How does a protein get a grip on a surface made mostly of loops? This site offered exposed backbone in need of hydrogen-bond partners, with greasy side chains and charges scattered close by, and a binder had to accommodate them all at once. The target was a PEGA domain-containing protein from Geothermobacter hydrogeniphilus, and the binder was a nanobody. Every structure here was computed, and every verdict on binding came from calculation rather than experiment.

The target sequence: MLVLLLFVAGCGGYYSGTTQKQTVSALQFVGNVDNARVVVDGAEPFSIASIQNYEIAPGKHSIKIYRGDRLLVNRVVFLGNHQTTEVRVP

The starting nanobody: QVQLQESGGGLVQAGGSLRLSCAASGRTFGIDSMGWFRQAPGKEREFVAAIQWRDGSTNYADSVKGRFTISRDNAKNTVYLQMNSLKPEDTAVYYCAAFVRISLNFIYQYWGQGTQVTVSS

A model of the two together, with the target as the first chain:
Amino acid sequence: MLVLLLFVAGCGGYYSGTTQKQTVSALQFVGNVDNARVVVDGAEPFSIASIQNYEIAPGKHSIKIYRGDRLLVNRVVFLGNHQTTEVRVP
Amino acid sequence: QVQLQESGGGLVQAGGSLRLSCAASGRTFGIDSMGWFRQAPGKEREFVAAIQWRDGSTNYADSVKGRFTISRDNAKNTVYLQMNSLKPEDTAVYYCAAFVRISLNFIYQYWGQGTQVTVSS
């Protein structure tokens, strides 16, 4: 993996054809997180008990959260640039 | 280690169409999704459309839904943005992006240099 930073003024730098640290958005899962599984954008489910931030692209994302068979959260969220959004788990 | 090259931008009259292309090269194994973002002068970069590599599912910003279509070439690491019914407010630099999840906590993101789309009234 290659990250190339030539010069940064303000919002970080990016350069054509290379890895750029432009914006990082994130989800934070809060509340009753034990025994909860999360599915983001239909990907493989994961347990959230041990993560602090789930970094994710800015934009529109589907969030589903389960406890056992029970669907607790079924949301589409929009994340702006550099935004960290809390998702509460009942 | 992923390079992105956009093409297809230009000047078009309102109501017209353009098709943007973004070719990914380098170490493209492991790309989870690709998408398009845009930035108009004096505004923050905003999400336009994304496609998930795993299953081809797509998402769009509300402002472009029904007018823009993101797609990919099955044989190449290339995504397209078909832009129909263009409006002056679609004028922006359009950036292609690719996203790679390296752990539950972290992603890497790769960006192209951008391509200008100008829609005249």

Numbering ran sequentially along each chain, without any antibody scheme. At the outset, the nanobody's CDR3 lay along target residues I51 to P58, CDR2 reached D41 to A43, and the framework met the region around K60. Each mutant was built from, and compared with, the best design so far, the incumbent. All mutations were in the nanobody.

We began with R101→N in CDR3, and predicted binding was far weaker. The arginine had rested against target Y54 and hydrogen-bonded to the backbone of E55. The mutant could not be docked reliably, perhaps because asparagine is too short to do both jobs.

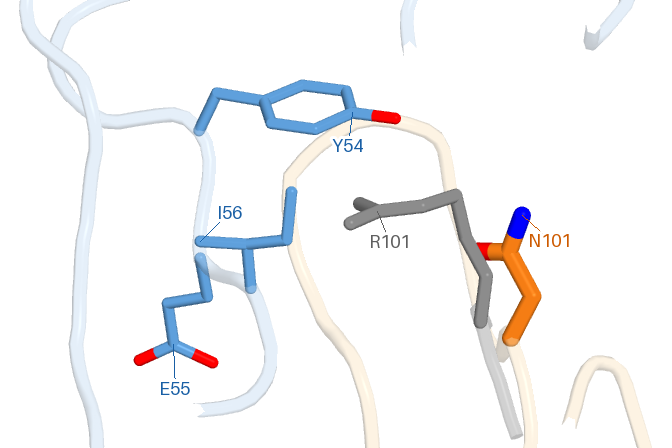
R101→N overlaid on the earlier pose near target Y54, E55 and I56, with the old side chain gray, the new one orange and target residues blue. Each close-up shows one of several predicted models, with close polar atoms joined by dashes; a bond that most other predictions lack is treated as absent in the text.

R54→N, in CDR2, gave a much poorer predicted binder. This arginine had touched target A43 and hydrogen-bonded to the backbone of D41 and G42. No trustworthy complex emerged with asparagine, which can donate hydrogen bonds but has neither the reach nor the charge.

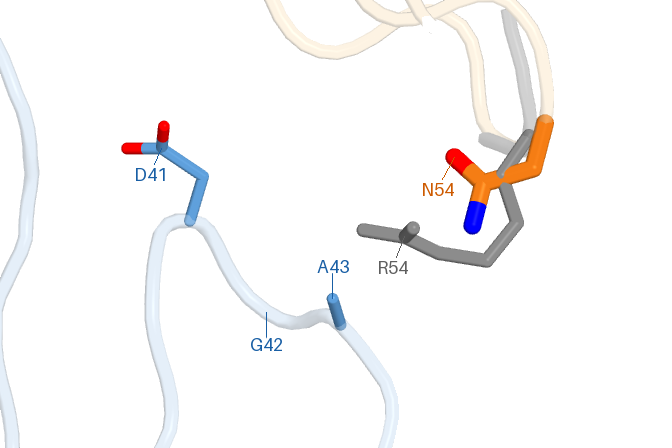
R54→N overlaid on the earlier pose near target D41, G42 and A43.

With I107→G in CDR3, the modelled interaction got far weaker. Isoleucine had nestled against target E55 and I56 while its backbone bonded to E55. Glycine keeps that backbone, yet the mutant's placement was uncertain, suggesting that the side chain supplied needed packing or held the loop in shape.

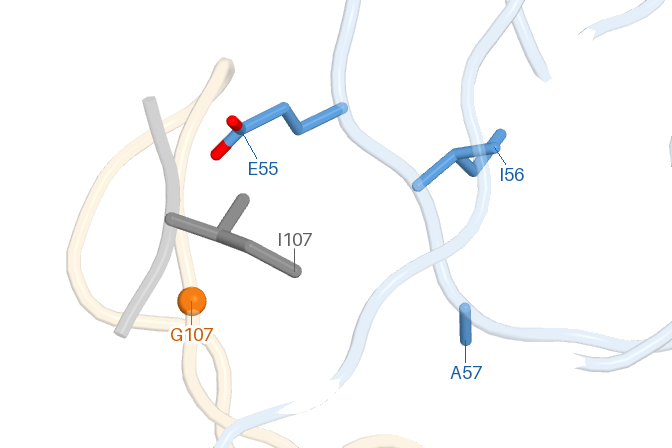
I107→G beside target E55, I56 and A57.

The predicted effect of R54→N/N105→D/Y110→L was strongly negative. In CDR3, N105 had touched target I51 and paired backbones with E55, while Y110 only grazed T19. There was no dependable model to inspect, but R54→N had been as damaging alone, so we learned little about its companions.

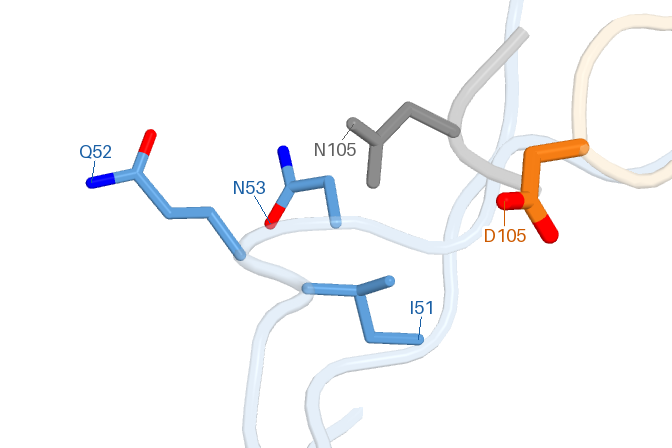
N105→D overlaid on the earlier pose near target I51, Q52 and N53.

R101→L made predicted binding much weaker and left the binding mode unresolved. Leucine could in principle lean on target Y54, but its side chain cannot hydrogen-bond to the E55 backbone. Hydrophobic bulk alone was apparently no substitute for arginine.

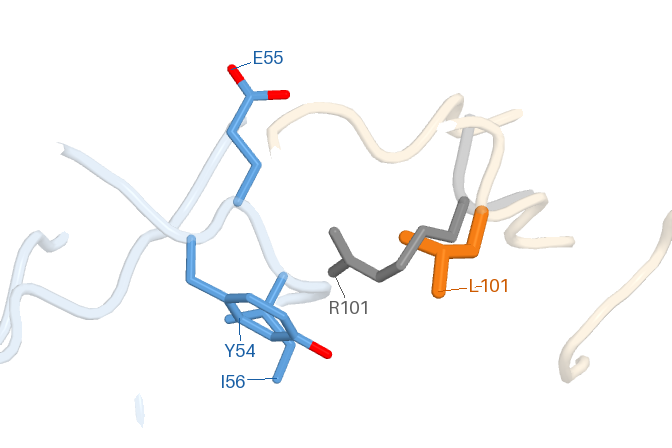
R101→L overlaid on the earlier pose near target Y54, E55 and I56.

For N105→T, the predicted effect was essentially neutral. Threonine kept the contact with target I51 and the backbone pairing with E55, and it also touched N53. The nanobody shifted, and its framework F47 lost contact with target K60. A bond between backbones can survive a side-chain swap, which may explain the tolerance.

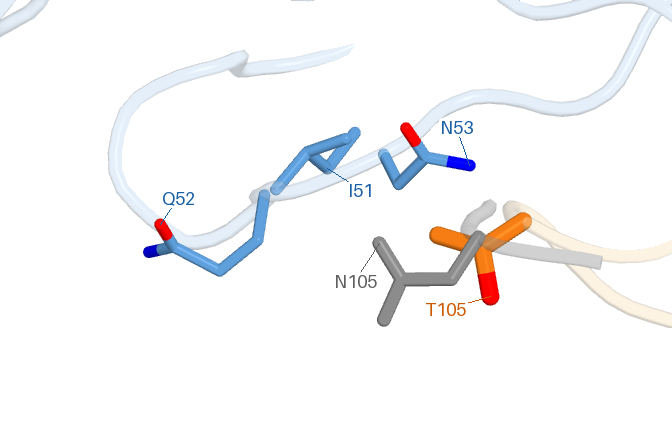
N105→T beside target I51, Q52 and N53.

N105→E/F106→L/Y110→F, all in CDR3, was a better predicted binder and became the incumbent. E105 lay against target I51 and N53 and hydrogen-bonded to the backbone of Q52 and N53, replacing the earlier pairing with E55. L106 only brushed E55, where phenylalanine had packed, and F110 stayed marginal, near S16 and G17. As the complex adjusted, nanobody R54 gained packing against target G42, and nanobody L104 against Y54. A carboxylate suits exposed backbone amides, making glutamate a plausible contributor, but the mutations came together and none could claim the credit.

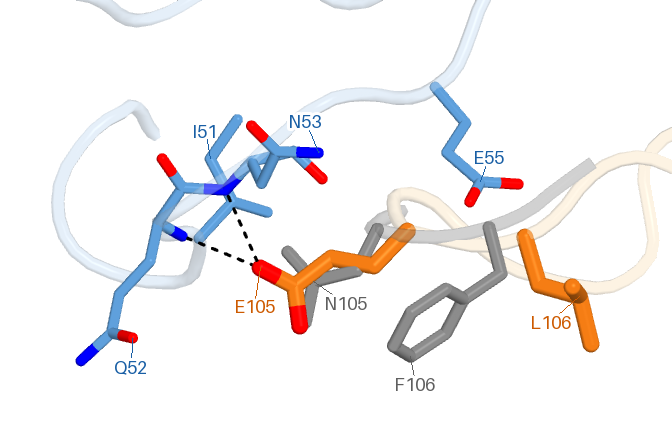
N105→E and F106→L beside target I51, Q52, N53 and E55.

From that new incumbent, E105→N/Y108→K/F110→Y weakened the modelled interaction. The restored asparagine merely skimmed its target neighbours, without glutamate's hydrogen bonds. In the same loop, Y108 had rested on target Y14, whereas neither K108 nor Y110 found a steady partner. Nanobody R54 also lost its bond to D41 and its packing against G42. This fitted a role for glutamate, though the change at 108 could have been responsible too.

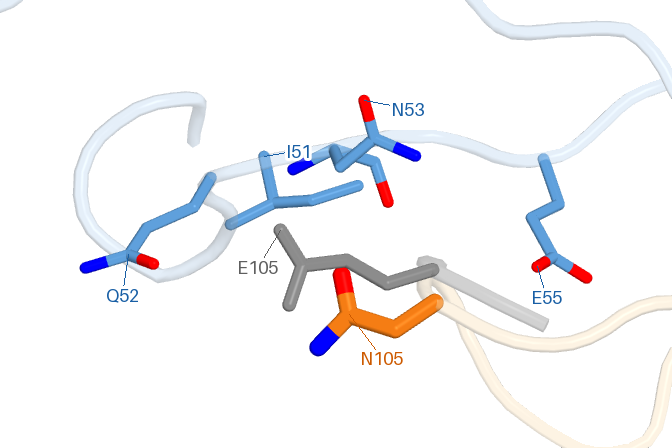
E105→N near target I51, Q52, N53 and E55, with the old binder overlaid on the new pose.

F99→W, in CDR3, had a negative predicted effect. Tryptophan kept phenylalanine's contacts with target A57 and P58 and added a hydrogen bond to the T23 backbone, while nanobody Y108 picked up K21. But the nanobody moved, and its framework paid: R45 lost its bond to target N81, Y60 its bond to K60, and F47 its contact with F78. The larger ring seemed to buy a local gain at the expense of the wider fit.

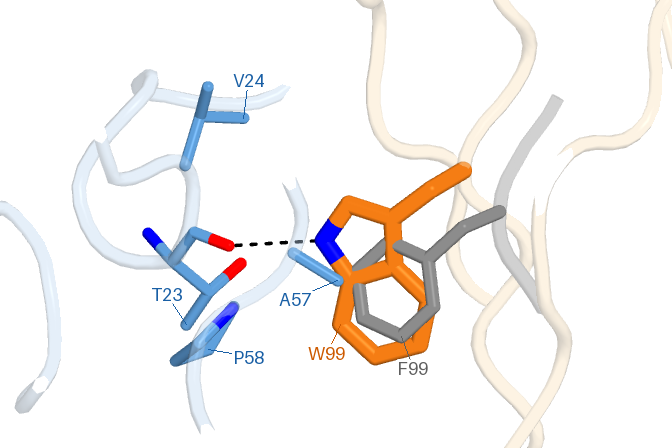
F99→W beside target T23, V24, A57 and P58.

Predicted binding was far weaker after L104→S. This CDR3 leucine had sat among target F46, I51 and Y54, and without it no convincing complex formed in the model. A small, polar serine would presumably leave that hydrophobic patch poorly covered.

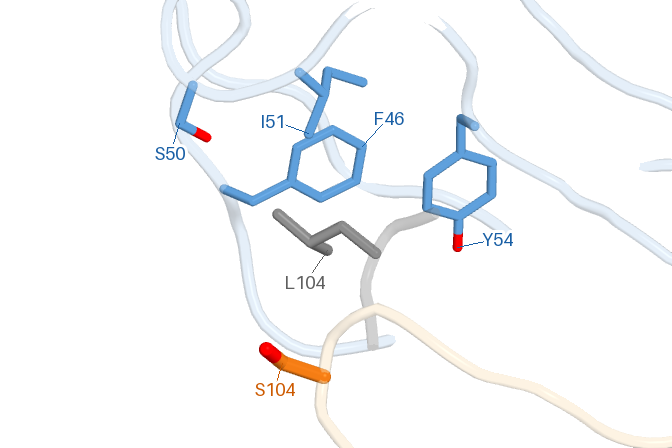
L104→S overlaid on the earlier pose near target F46, S50, I51 and Y54.

F99→Y/Q109→E/F110→Y was a far poorer predicted binder. The nanobody docked differently altogether. Y99 left target A57 and P58 for K60, V76 and F78, hydrogen-bonding to K60. Position 109 in CDR3, which had only grazed Q22 to V24, now formed a salt bridge with that same lysine, and Y110 had no steady contact. Attractive new pairings evidently did not make up for abandoning the old arrangement.

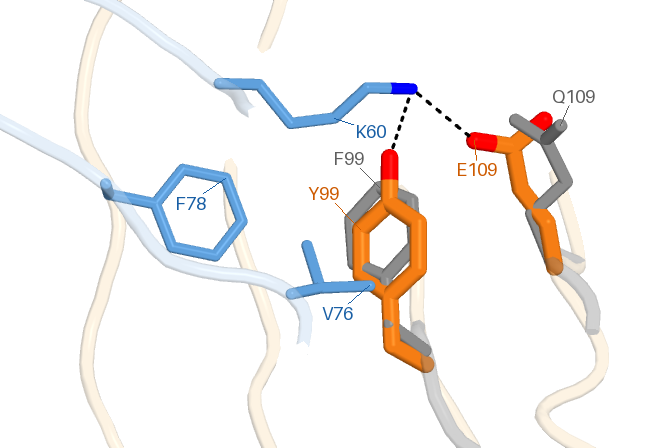
Q109→E and F99→Y near target K60, V76 and F78, with the old binder overlaid on the new pose.

The modelled interaction got much weaker with R101→K/I102→F/Q109→F, and no reliable structure resulted. In the incumbent, R101 both packed against and hydrogen-bonded to target Y54, besides bonding to the E55 backbone. Neighbouring I102 had no steady contact, and Q109 was peripheral. Lysine keeps the charge but lacks arginine's flat, multi-donor head, a possible explanation that the added phenylalanines prevented us from isolating.

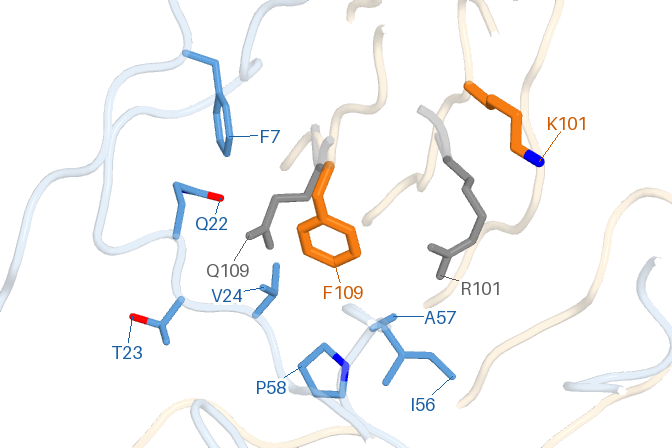
Q109→F and R101→K overlaid on the earlier pose near target Q22, T23, V24, I56, A57 and P58.

Y108→W gave weaker predicted binding. Tyrosine had lain against target Y14, but tryptophan found no lasting partner. The complex shifted, and nanobody R54 lost its packing against G42. A bigger aromatic ring did not mean more contact.

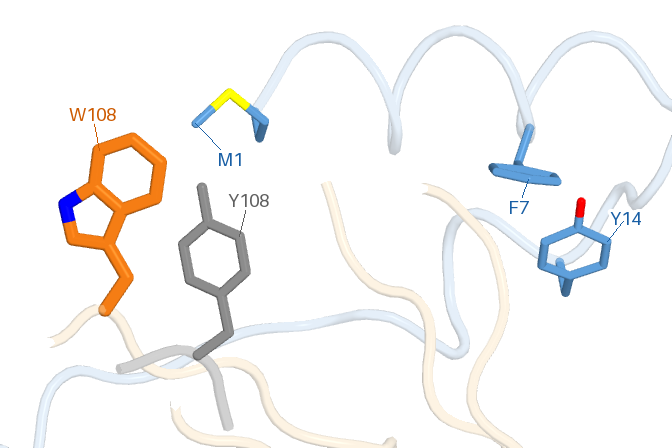
Y108→W near target M1, F7 and Y14.

For F99→L/I102→L/L104→I, the predicted effect was heavily negative, with no credible docking. Everything stayed hydrophobic, but the ring against target A57 and P58 was gone, and the side chain facing F46, I51 and Y54 branched differently. Position 102 had lacked a steady partner anyway. Shape probably mattered, although we could not tell at which position.

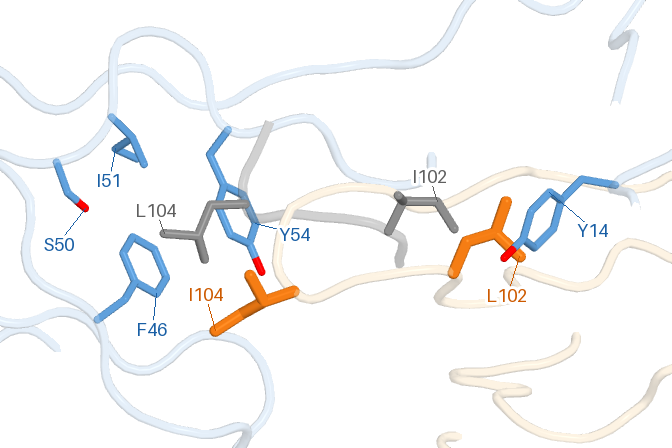
L104→I and I102→L overlaid on the earlier pose near target F46, S50, I51 and Y54.

N59→L/F99→G/I102→V left predicted binding far weaker and the nanobody's position in doubt. N59, in CDR2, had touched target K60, and leucine put a nonpolar group by that charge. Glycine removed the side chain covering A57 and P58, while valine trimmed a residue with no steady contact. Either of the first two changes might have done the damage.

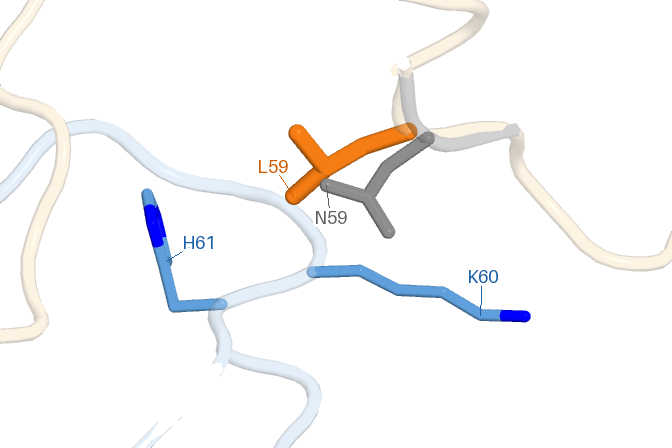
N59→L overlaid on the earlier pose near target K60 and H61.

With L106→Q, the modelled interaction got stronger, and this mutant became the incumbent. Glutamine settled against target E55, which leucine had only brushed, and nanobody E105 regained the backbone pairing with E55. The accompanying shift cost some packing: nanobody Q52 against target D41, R54 against G42, and L104 against Y54. A flexible, polar side chain may suit this acidic neighbour, though the original phenylalanine had also packed there, so fit may have mattered as much as polarity.

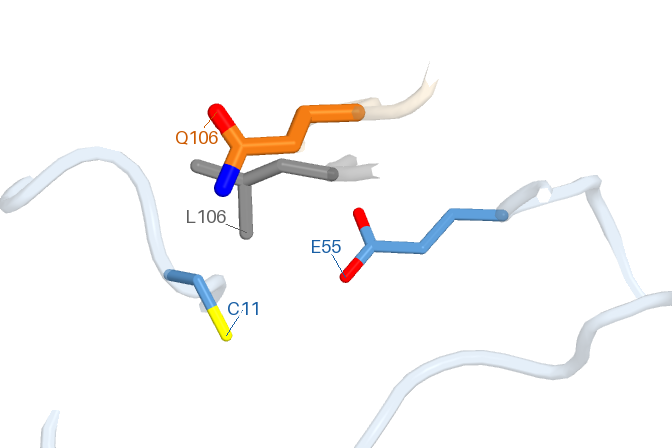
L106→Q near target C11 and E55.

F99→V/R101→Y/F110→W produced a much poorer predicted binder, with no secure placement on the target. Valine offered less surface to target A57 and P58, and tyrosine replaced the arginine bonded to Y54 and E55. F110 had no steady contact to lose. The result echoed earlier changes at 99 and 101 without separating their effects.

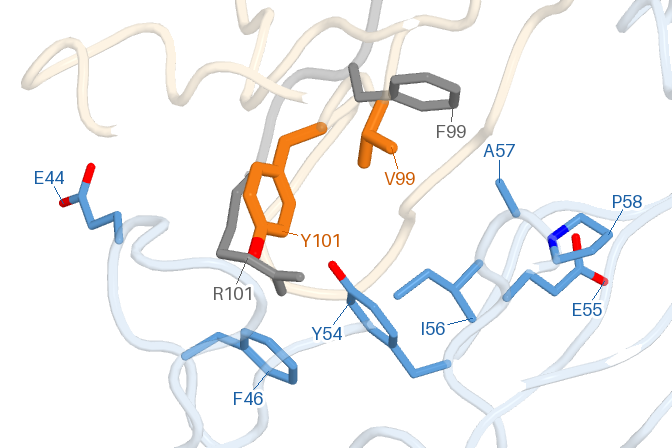
R101→Y and F99→V overlaid on the earlier pose near target Y54, E55, I56, A57 and P58.

The best design overall therefore carried N105→E/F106→Q/Y110→F relative to the start. It was a better predicted binder than the original, with a confidently modelled interface.

Its sequence: QVQLQESGGGLVQAGGSLRLSCAASGRTFGIDSMGWFRQAPGKEREFVAAIQWRDGSTNYADSVKGRFTISRDNAKNTVYLQMNSLKPEDTAVYYCAAFVRISLEQIYQFWGQGTQVTVSS

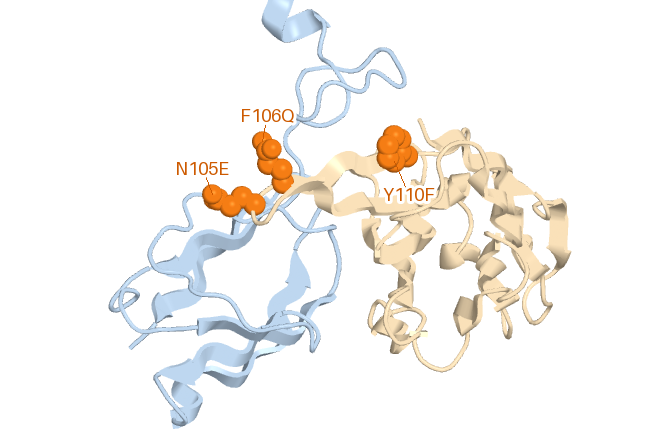
The final complex, with the target pale blue, the nanobody pale orange and side chains that differ from the start shown as orange spheres.

So what did this target want from a binder? The predictions favored long hydrogen-bond donors aimed at its backbone: nanobody R54 for target D41 and G42, and R101 for E55 and the neighbouring Y54 ring. They favored well-fitted hydrophobic side chains, with nanobody F99 over target A57 and P58, L104 against F46 and I51, and I107 against V24, E55 and I56. Glutamine at 106 was preferred to leucine beside target E55. Glutamate at 105, bonded to the Q52 and N53 backbone, belonged to both improved designs, although its contribution was never isolated. The framework completed the modelled interface, with F37, F47 and R45 meeting target P58, F78 and N81 respectively, and Y60 and D62 holding K60.

The predictions argued against replacing either of the loop arginines R54 and R101, shrinking L104 or I107, putting tryptophan at 99 or 108, and accepting a new contact that pulled the nanobody away from those it already had.